Student: A histidine sits in a loop of this site, just ahead of a proline and a leucine. The target is an NmrA-like domain-containing protein from Fusarium: MKLVIGGSTGYLGAEVVRQALSHPLITSVVALARRETHIPKGIDTQIAQSKFKSLTCSGFKDYPQDVRSEISDADACIWLIAITPARSST

The binder starts as this antibody Fv: VH: EVQLVESGGGLVQPGGSLRLSCATSGFTFSNYFMSWVRQPPGKALEWLGFILNSENSDTTEYSASVKGRFSISRDNSQSILYLQMNTLRAEDSATYYCARIKDSLFVKEYWGQGTSVTVSS VL: DIVMTQSPSSLAVSAGEKVTMSCKSSQSLFHLAFLRNILAWYQQKPGQSPKLLIYWASKRASGVPDRFTGSGSGTDFTLTINGVQAEDLAVYYCKQAYGGYTFGGGTKLELK

The two are predicted to dock like this:
């Protein structure tokens, strides 16, 4: 399963990203935030290199093409800002 | 119609080996994660491991109880899932099921009918 | 490892009665990425393979009658059958997929 996590640098972002990277059925995690999302504590370096990508975006309204491509290719998108998720898993 | 059909079960001596097959149809096999689960007679279900899809290089993971003795593989061209069982013990006697994973829900959505393995002791 | 404990191990009821059974986990099954409890219920009728009933603690799988209700969160989960029917004779298993993959010991439902 490919997962996009928006707002990944917020208060809960590190723990959400850590839990996602720790699950073997979650094979790709794209963290989307205004600044780079660092690999959380407790994640194996090999797991992070194979599963994790950090993308930056200035806002949550208009996305660059690379960000839109990652969202369209994702199985689920989770938004961690104080707004309901834009898309749930199916 | 999704179909999963296990075969290759039987009677085997302790320390022996056996290869189970799961023939699949009704879906694009190479796109799906697959799993093996067993059930000793009159006992609970026990997860054995899973194998990812071809996009994820058929990567495998195993339960601690079988790691190092059992191996999961797949033939994506023939749509067949395999379980290679080595160094068999009496406690490996069970019905063995293959299952298709729905990874977005973390569940085994479709199950085969099972094949019986008896390790004589 | 996450330990899954089901109770009771068996129970017998008359058709039309309401049944509840418990599943408890040794740690919370709530996954922050999905805002869901990663718990499923499976039904296994005599001589048959398991069938998915409930996922995400409370969502019915396709074709599952609405008399089956999953509830609970965190570490405490319940399966309820509201108006038990003869075809509900089975063993019911809970399973976590939060960390590792663990089935409970099962609850056997018998009809009087």
């Amino acid at each position: 399963m490919k997962l996009v996590i928006g707002g990944s640098t917020g208060y809960l972002g590190a723990e959400v990203v850590r839990q996602a990277l720790s699950h073997p059925l979650i094979t790709s995690v794209v963290a989307l935030a205004r600044r780079e999302t660092h690999i959380p504590k407790g994640i194996d370096t090999q797991i992070a290199q194979s599963k994790f990508k950090s993308l930056t975006c200035s806002g949550f309204k208009d996305y660059p093409q690379d960000v839109r491509s990652e969202i369209s290719d994702a199985d689920a998108c989770i938004w961690l800002i104080a707004i309901t998720p834009a898309r749930s898993s199916t | 119609e999704v179909q999963l059909v296990e075969s290759g079960g039987g009677l085997v001596q302790p320390g022996g080996s056996l290869r189970l097959s799961c023939a699949t149809s009704g879906f694009t096999f190479s796109n799906y994660f697959m799993s093996w689960v067993r059930q000793p007679p009159g006992k609970a279900l026990e997860w054995l491991g899973f194998i990812l899809n071809s996009e994820n290089s058929d990567t495998t993971e195993y339960s601690a109880s079988v790691k190092g003795r059992f191996s999961i593989s797949r033939d994506n061209s023939q749509s067949i899932l395999y379980l290679q069982m080595n160094t068999l013990r009496a406690e490996d006697s069970a019905t063995y099921y293959c299952a298709r994973i729905k990874d977005s829900l973390f569940v085994k959505e479709y199950w085969g009918q099972g094949t019986s393995v008896t390790v004589s002791s | 490892d996450i330990v899954m404990t089901q109770s009771p191990s068996s129970l017998a009821v008359s058709a039309g009665e309401k049944v509840t059974m418990s599943c408890k986990s040794s740690q919370s099954l709530f996954h922050l990425a999905f805002l869901r409890n990663i718990l499923a219920w499976y039904q296994q009728k005599p001589g048959q393979s398991p069938k998915l009933l409930i996922y995400w603690a409370s969502k019915r799988a396709s074709g599952v009658p609405d008399r089956f209700t999953g509830s609970g969160s965190g570490t405490d989960f319940t399966l309820t059958i509201n108006g038990v029917q003869a075809e509900d004779l089975a063993v019911y298993y809970c399973k976590q997929a939060y960390g590792g993959y663990t089935f409970g010991g099962g609850t056997k439902l018998e009809l009087k």

Tutor: That is target H23. Numbering runs sequentially along each chain, with no antibody scheme. Every structure and binding effect here is a model's presumably reasonable guess, and none is measured.

Student: Light-chain H31 touches target Q19 and hydrogen-bonds to its backbone. My colleague thinks H31N weakens binding. Is that so?

Tutor: Yes, predicted binding is far weaker, and no reliable pose emerges. Asparagine can still hydrogen-bond, so losing the ring is the likely trouble.

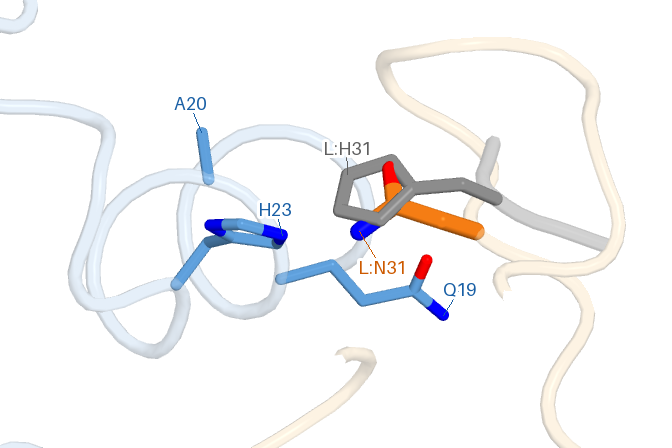
Light-chain H31N near target Q19, A20 and H23, with the old side chain gray, the new orange and the target's residues blue. Only one of the repeated predictions is pictured each time, with dashes for its possible hydrogen bonds; the discussion ignores those that don't recur across predictions.

Student: Will light-chain H31F, at that same Q19 contact, engage the target more strongly?

Tutor: Yes, it is predicted to, and it becomes the parent, the design to beat. Phenylalanine gives up the hydrogen bond but rests against target Q19, H23 and I26, suggesting that broad packing matters more here.

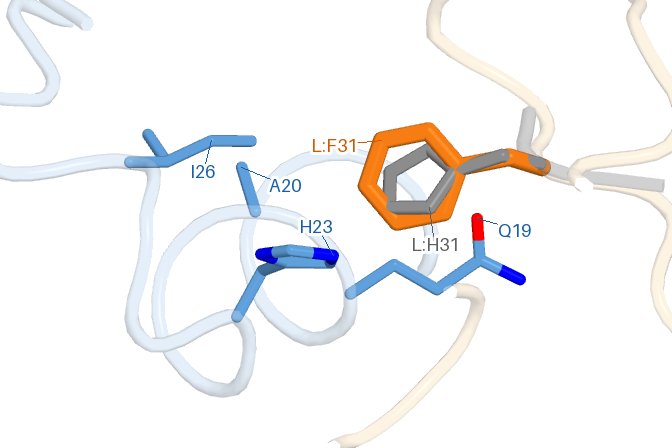
Light-chain H31F near target Q19, A20, H23 and I26.

Student: Would heavy-chain F33Y + light-chain A33P hurt? The phenylalanine touches target L25, and the alanine grazes target L3, V16, Q19 and I78.

Tutor: No, it is expected to help, and this variant becomes the parent. Tyrosine keeps its packing and hydrogen-bonds to the backbone of target M1 and L25. Proline settles against the target helix at V16, Q19 and A20. Either could explain the gain.

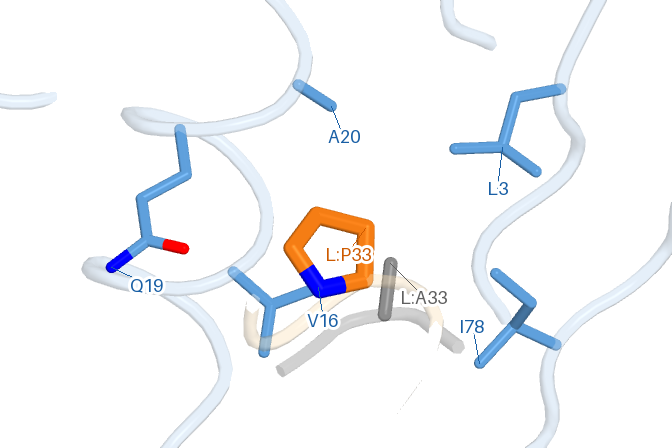
Light-chain A33P near target L3, V16, Q19, A20 and I78.

Student: Heavy-chain Y32 has no lasting target contact. Is Y32W a poorer binder?

Tutor: No, predicted binding is comparable, so the parent stays. Tryptophan makes no lasting contact either, which probably explains it.

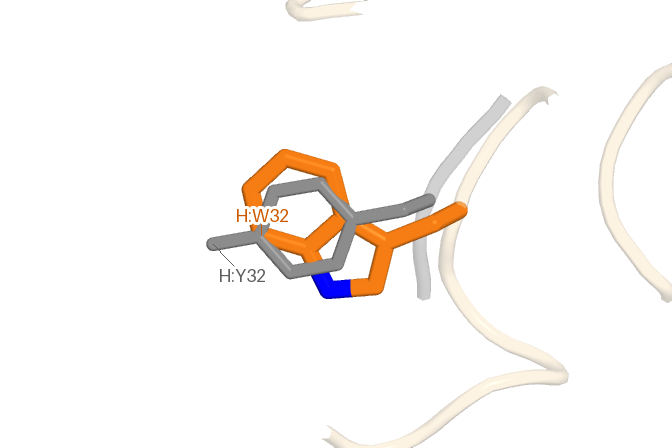
Heavy-chain Y32W, with no target residue close enough to draw.

Student: Will heavy-chain N56D + light-chain L35N bind more strongly? The asparagine touches and hydrogen-bonds to target T27, while the leucine has no regular partner.

Tutor: No, about as strongly in the model, and neither replacement is kept. Aspartate preserves both contacts with target T27, plausibly through its similar shape, and light-chain N35 stays unengaged.

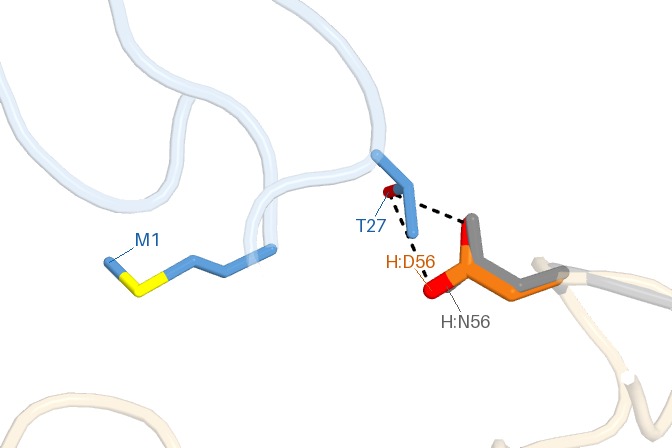
Heavy-chain N56D near target M1 and T27.

Student: Would heavy-chain F50I + light-chain L32T + light-chain L35T hurt? Heavy-chain F50 covers target P24 and L25. Light-chain L32 touches target E15 and Q19, its backbone hydrogen-bonding to the latter, and light-chain L35 is unengaged.

Tutor: Yes, it's predicted to hurt badly. Isoleucine only brushes target P24 and L25. Light-chain T32 touches target V16 and adds a hydrogen bond to Q19, while light-chain T35 finds no partner. Lost hydrophobic cover is a plausible cause, though no replacement is tested alone.

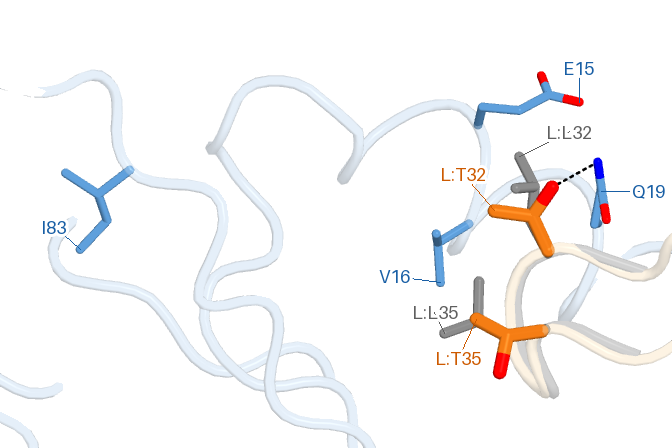
Light-chain L32T + L35T near target E15, V16, Q19 and I83.

Student: Light-chain G99 makes no consistent contact. My colleague suspects G99S weakens binding. Do you agree?

Tutor: No, computed binding is similar, and the parent stands. Serine also stays off the target, so its hydroxyl apparently adds nothing.

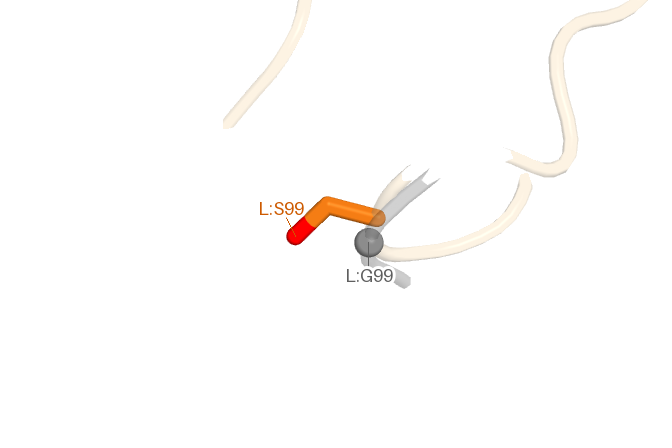
Light-chain G99S, with no target residue near enough to show.

Student: Will heavy-chain F106L + light-chain A97L + light-chain Y101F tighten binding? The phenylalanine touches target H23, L25 and I26, the alanine's backbone hydrogen-bonds to target H23, and the tyrosine meets target L25.

Tutor: No, predicted strength is about equal, so none carries forward. Heavy-chain L106 and light-chain F101 both touch target H23 and L25, apparently supplying enough nonpolar surface. Light-chain L97 retains the backbone bond, which doesn't use the side chain.

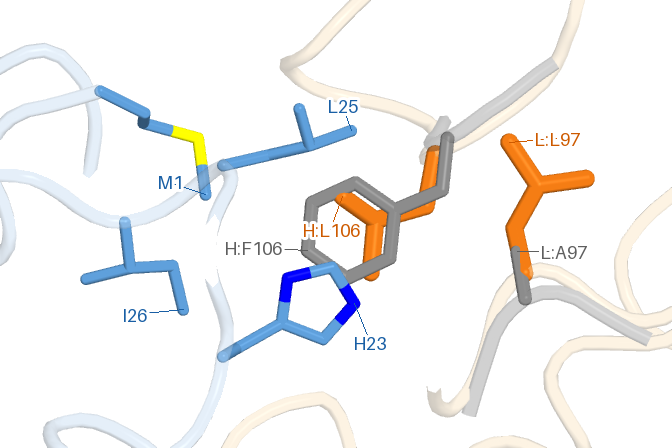
Heavy-chain F106L + light-chain A97L near target M1, H23, L25 and I26.

Student: Light-chain F31 lies against target Q19, H23 and I26. Would F31Q do harm?

Tutor: Yes, a large loss is predicted, with no dependable pose. As with asparagine, a polar amide seems a poor substitute for a flat ring.

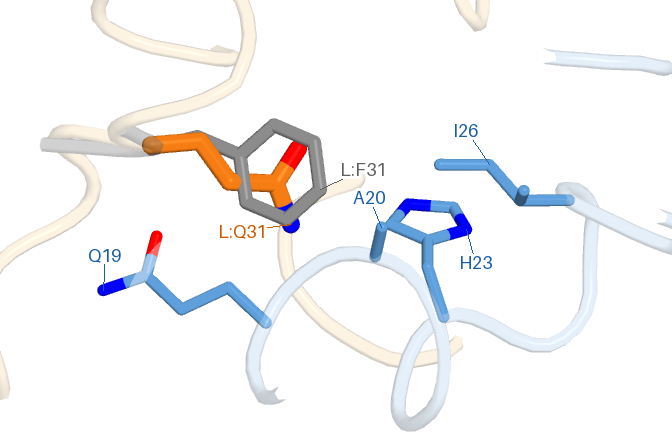
Light-chain F31Q near target Q19, A20, H23 and I26.

Student: Is light-chain F30S + F31W + Y101Q weaker than the parent? In order, the old residues graze target Q19, cover target Q19, H23 and I26, and touch target L25.

Tutor: Yes, it is predicted to be weaker. Serine still grazes target Q19, and tryptophan keeps the ring contacts while hydrogen-bonding to that residue's backbone. Glutamine loses target L25, which may be the cost, but the effects aren't separated.

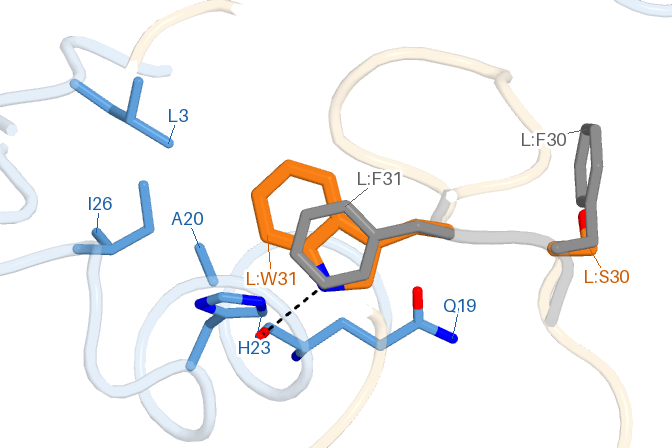
Light-chain F31W + F30S near target L3, Q19, A20, H23 and I26.

Student: Will light-chain L32P + F34W grip more strongly? The leucine touches target E15 and Q19, with its backbone bond to Q19, and the phenylalanine meets target M1.

Tutor: No, far less strongly by prediction, and the pose is uncertain. Proline lacks a backbone NH and might break that bond, or tryptophan might crowd the site, but there are no contacts to judge by.

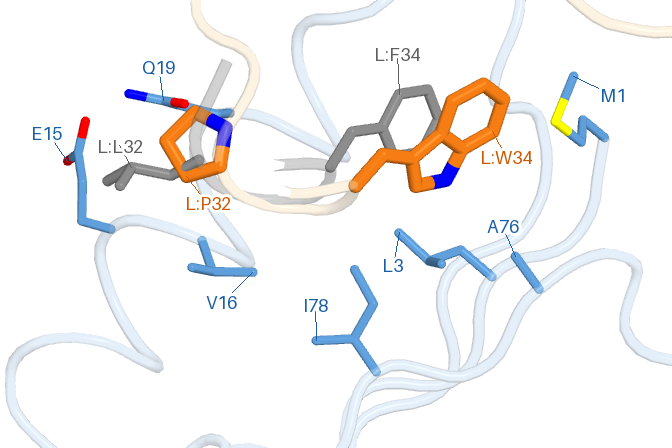
Light-chain L32P + F34W near target M1, L3, E15, V16, Q19 and I78.

Student: Would heavy-chain N56T + I101F + F106Y hurt? The asparagine hydrogen-bonds to target T27, the isoleucine skims target L25, and the phenylalanine covers target H23, L25 and I26.

Tutor: Yes, it's expected to hurt. Heavy-chain F101 gains packing against target L25, but threonine touches target T27 without the hydrogen bond, and tyrosine loses steady contact. Perhaps its hydroxyl suits this greasy patch poorly, or the new rings compete for room.

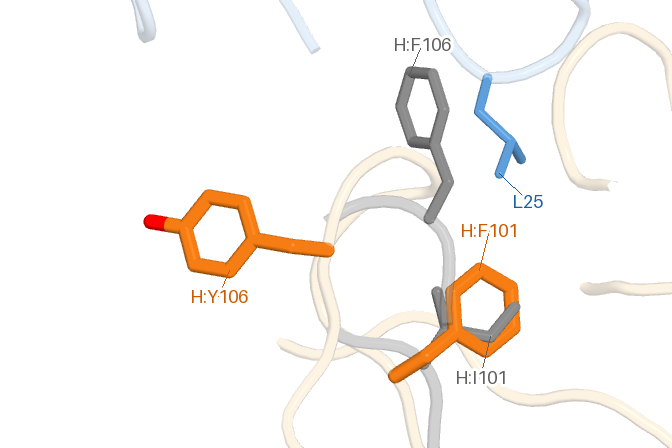
Heavy-chain F106Y + I101F near target L25, with the old binder laid onto the new pose.

Student: Light-chain F31N + L32E replaces the ring on target Q19, H23 and I26 and the leucine on target E15 and Q19. Does it bind more poorly, as my colleague thinks?

Tutor: Yes, far more poorly in the model, with no trustworthy pose. Ring loss could suffice, and glutamate may also repel target E15.

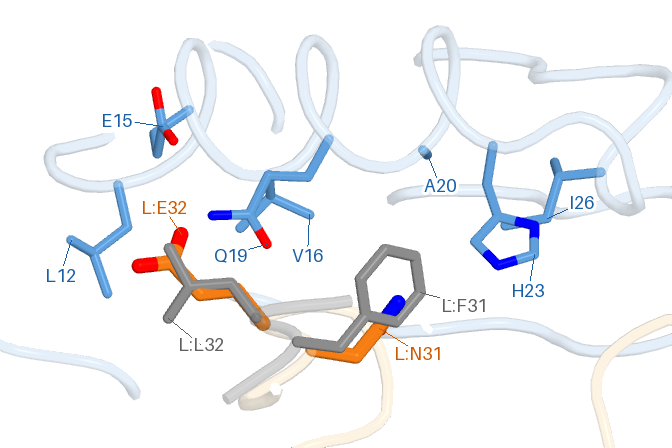
Light-chain F31N + L32E laid onto the parent's pose, near target E15, V16, Q19, H23 and I26.

Student: Will heavy-chain F106L + light-chain G100D + light-chain Y101F strengthen binding? The phenylalanine covers target H23, L25 and I26, the glycine has no steady partner, and the tyrosine touches target L25.

Tutor: No, modelled binding is about the same, and the parent remains. Leucine holds target H23 and L25, the new phenylalanine holds target L25, and aspartate stays unengaged. Again, preserving nonpolar cover seems sufficient.

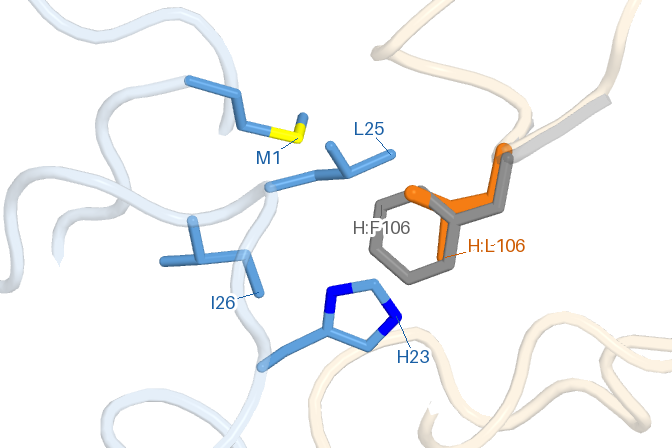
Heavy-chain F106L near target M1, H23, L25 and I26.

Student: Would heavy-chain E55K + heavy-chain N56D + light-chain G100T hurt? Only the asparagine has steady contacts, touching and hydrogen-bonding to target T27.

Tutor: No, it is predicted to help, giving a new parent. Lysine forms a salt bridge with target D75 and hydrogen-bonds to the backbone of target D73. Aspartate keeps target T27 and adds a bond to the backbone of target M1, while threonine brushes target P24. Reversing a charge beside acidic residues is a plausible reason, since heavy-chain N56D appears in an earlier neutral variant, but nothing isolates it.

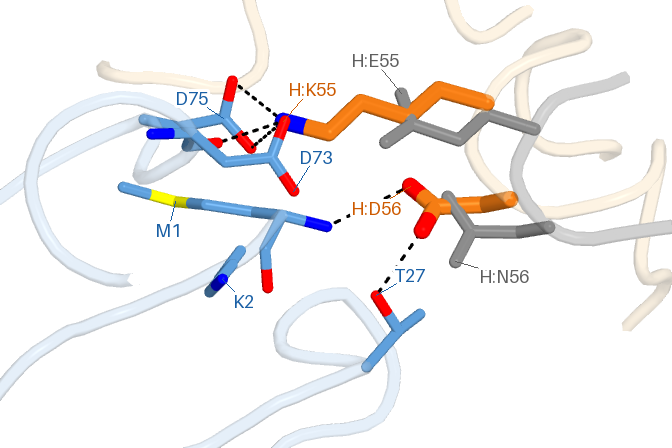
Heavy-chain N56D + E55K near target M1, K2, T27, D73 and D75.

Student: Is heavy-chain K55R + light-chain F31N + light-chain R36N weaker? The lysine holds target D73 and D75, the phenylalanine covers target Q19, H23 and I26, and light-chain R36 has no lasting contact.

Tutor: Yes, predicted binding is far weaker, with no convincing pose. Every variant with an amide at light-chain position 31 fares this way, so we learn little about the other replacements.

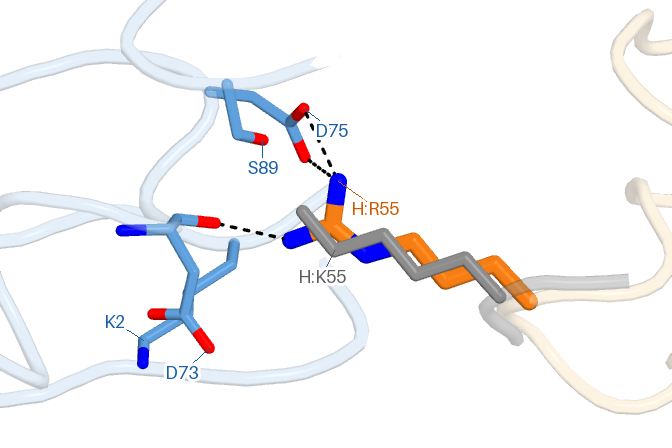
Heavy-chain K55R near target K2, D73, D75 and S89.

Student: Which design is best overall?

Tutor: The one with heavy-chain F33Y + E55K + N56D and light-chain H31F + A33P + G100T. Its interface is confidently modelled, and it is predicted to bind far better than the start: VH: EVQLVESGGGLVQPGGSLRLSCATSGFTFSNYYMSWVRQPPGKALEWLGFILNSKDSDTTEYSASVKGRFSISRDNSQSILYLQMNTLRAEDSATYYCARIKDSLFVKEYWGQGTSVTVSS VL: DIVMTQSPSSLAVSAGEKVTMSCKSSQSLFFLPFLRNILAWYQQKPGQSPKLLIYWASKRASGVPDRFTGSGSGTDFTLTINGVQAEDLAVYYCKQAYGTYTFGGGTKLELK

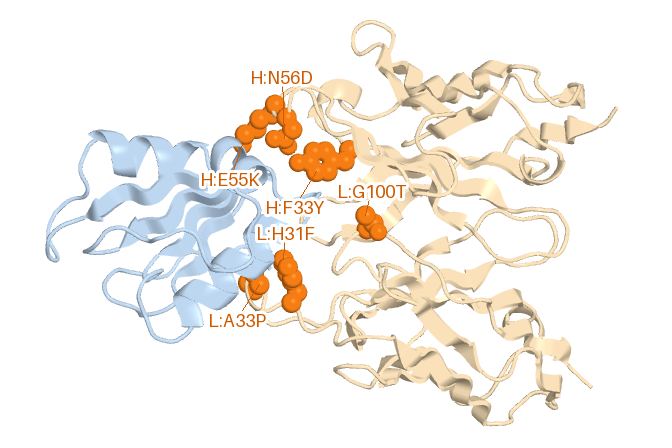
The final complex, with the target pale blue, the binder pale orange and side chains that differ from the start as orange spheres.

Student: So what does this target want?

Tutor: The predictions most clearly favor a ring at light-chain position 31, with phenylalanine spanning target Q19, H23 and I26. Beside it, light-chain L32 and P33 cover the target helix, and light-chain F34 meets target M1 and I78.

Around target P24 and L25 they favor hydrophobic cover from heavy-chain Y33, F50 and F106, though leucine seems tolerated at the last. Light-chain A97 and Y98 hold target H23 through their backbones. At the polar edge, the favored combination puts positive heavy-chain K55 by target D75 and hydrogen-bonding heavy-chain D56 by target M1 and T27.

Avoid amides at light-chain position 31. On the weaker evidence of combined replacements, be wary of proline or an acid at light-chain position 32, and of anything that uncovers target L25. Expect little from side chains that remain out of the target's reach.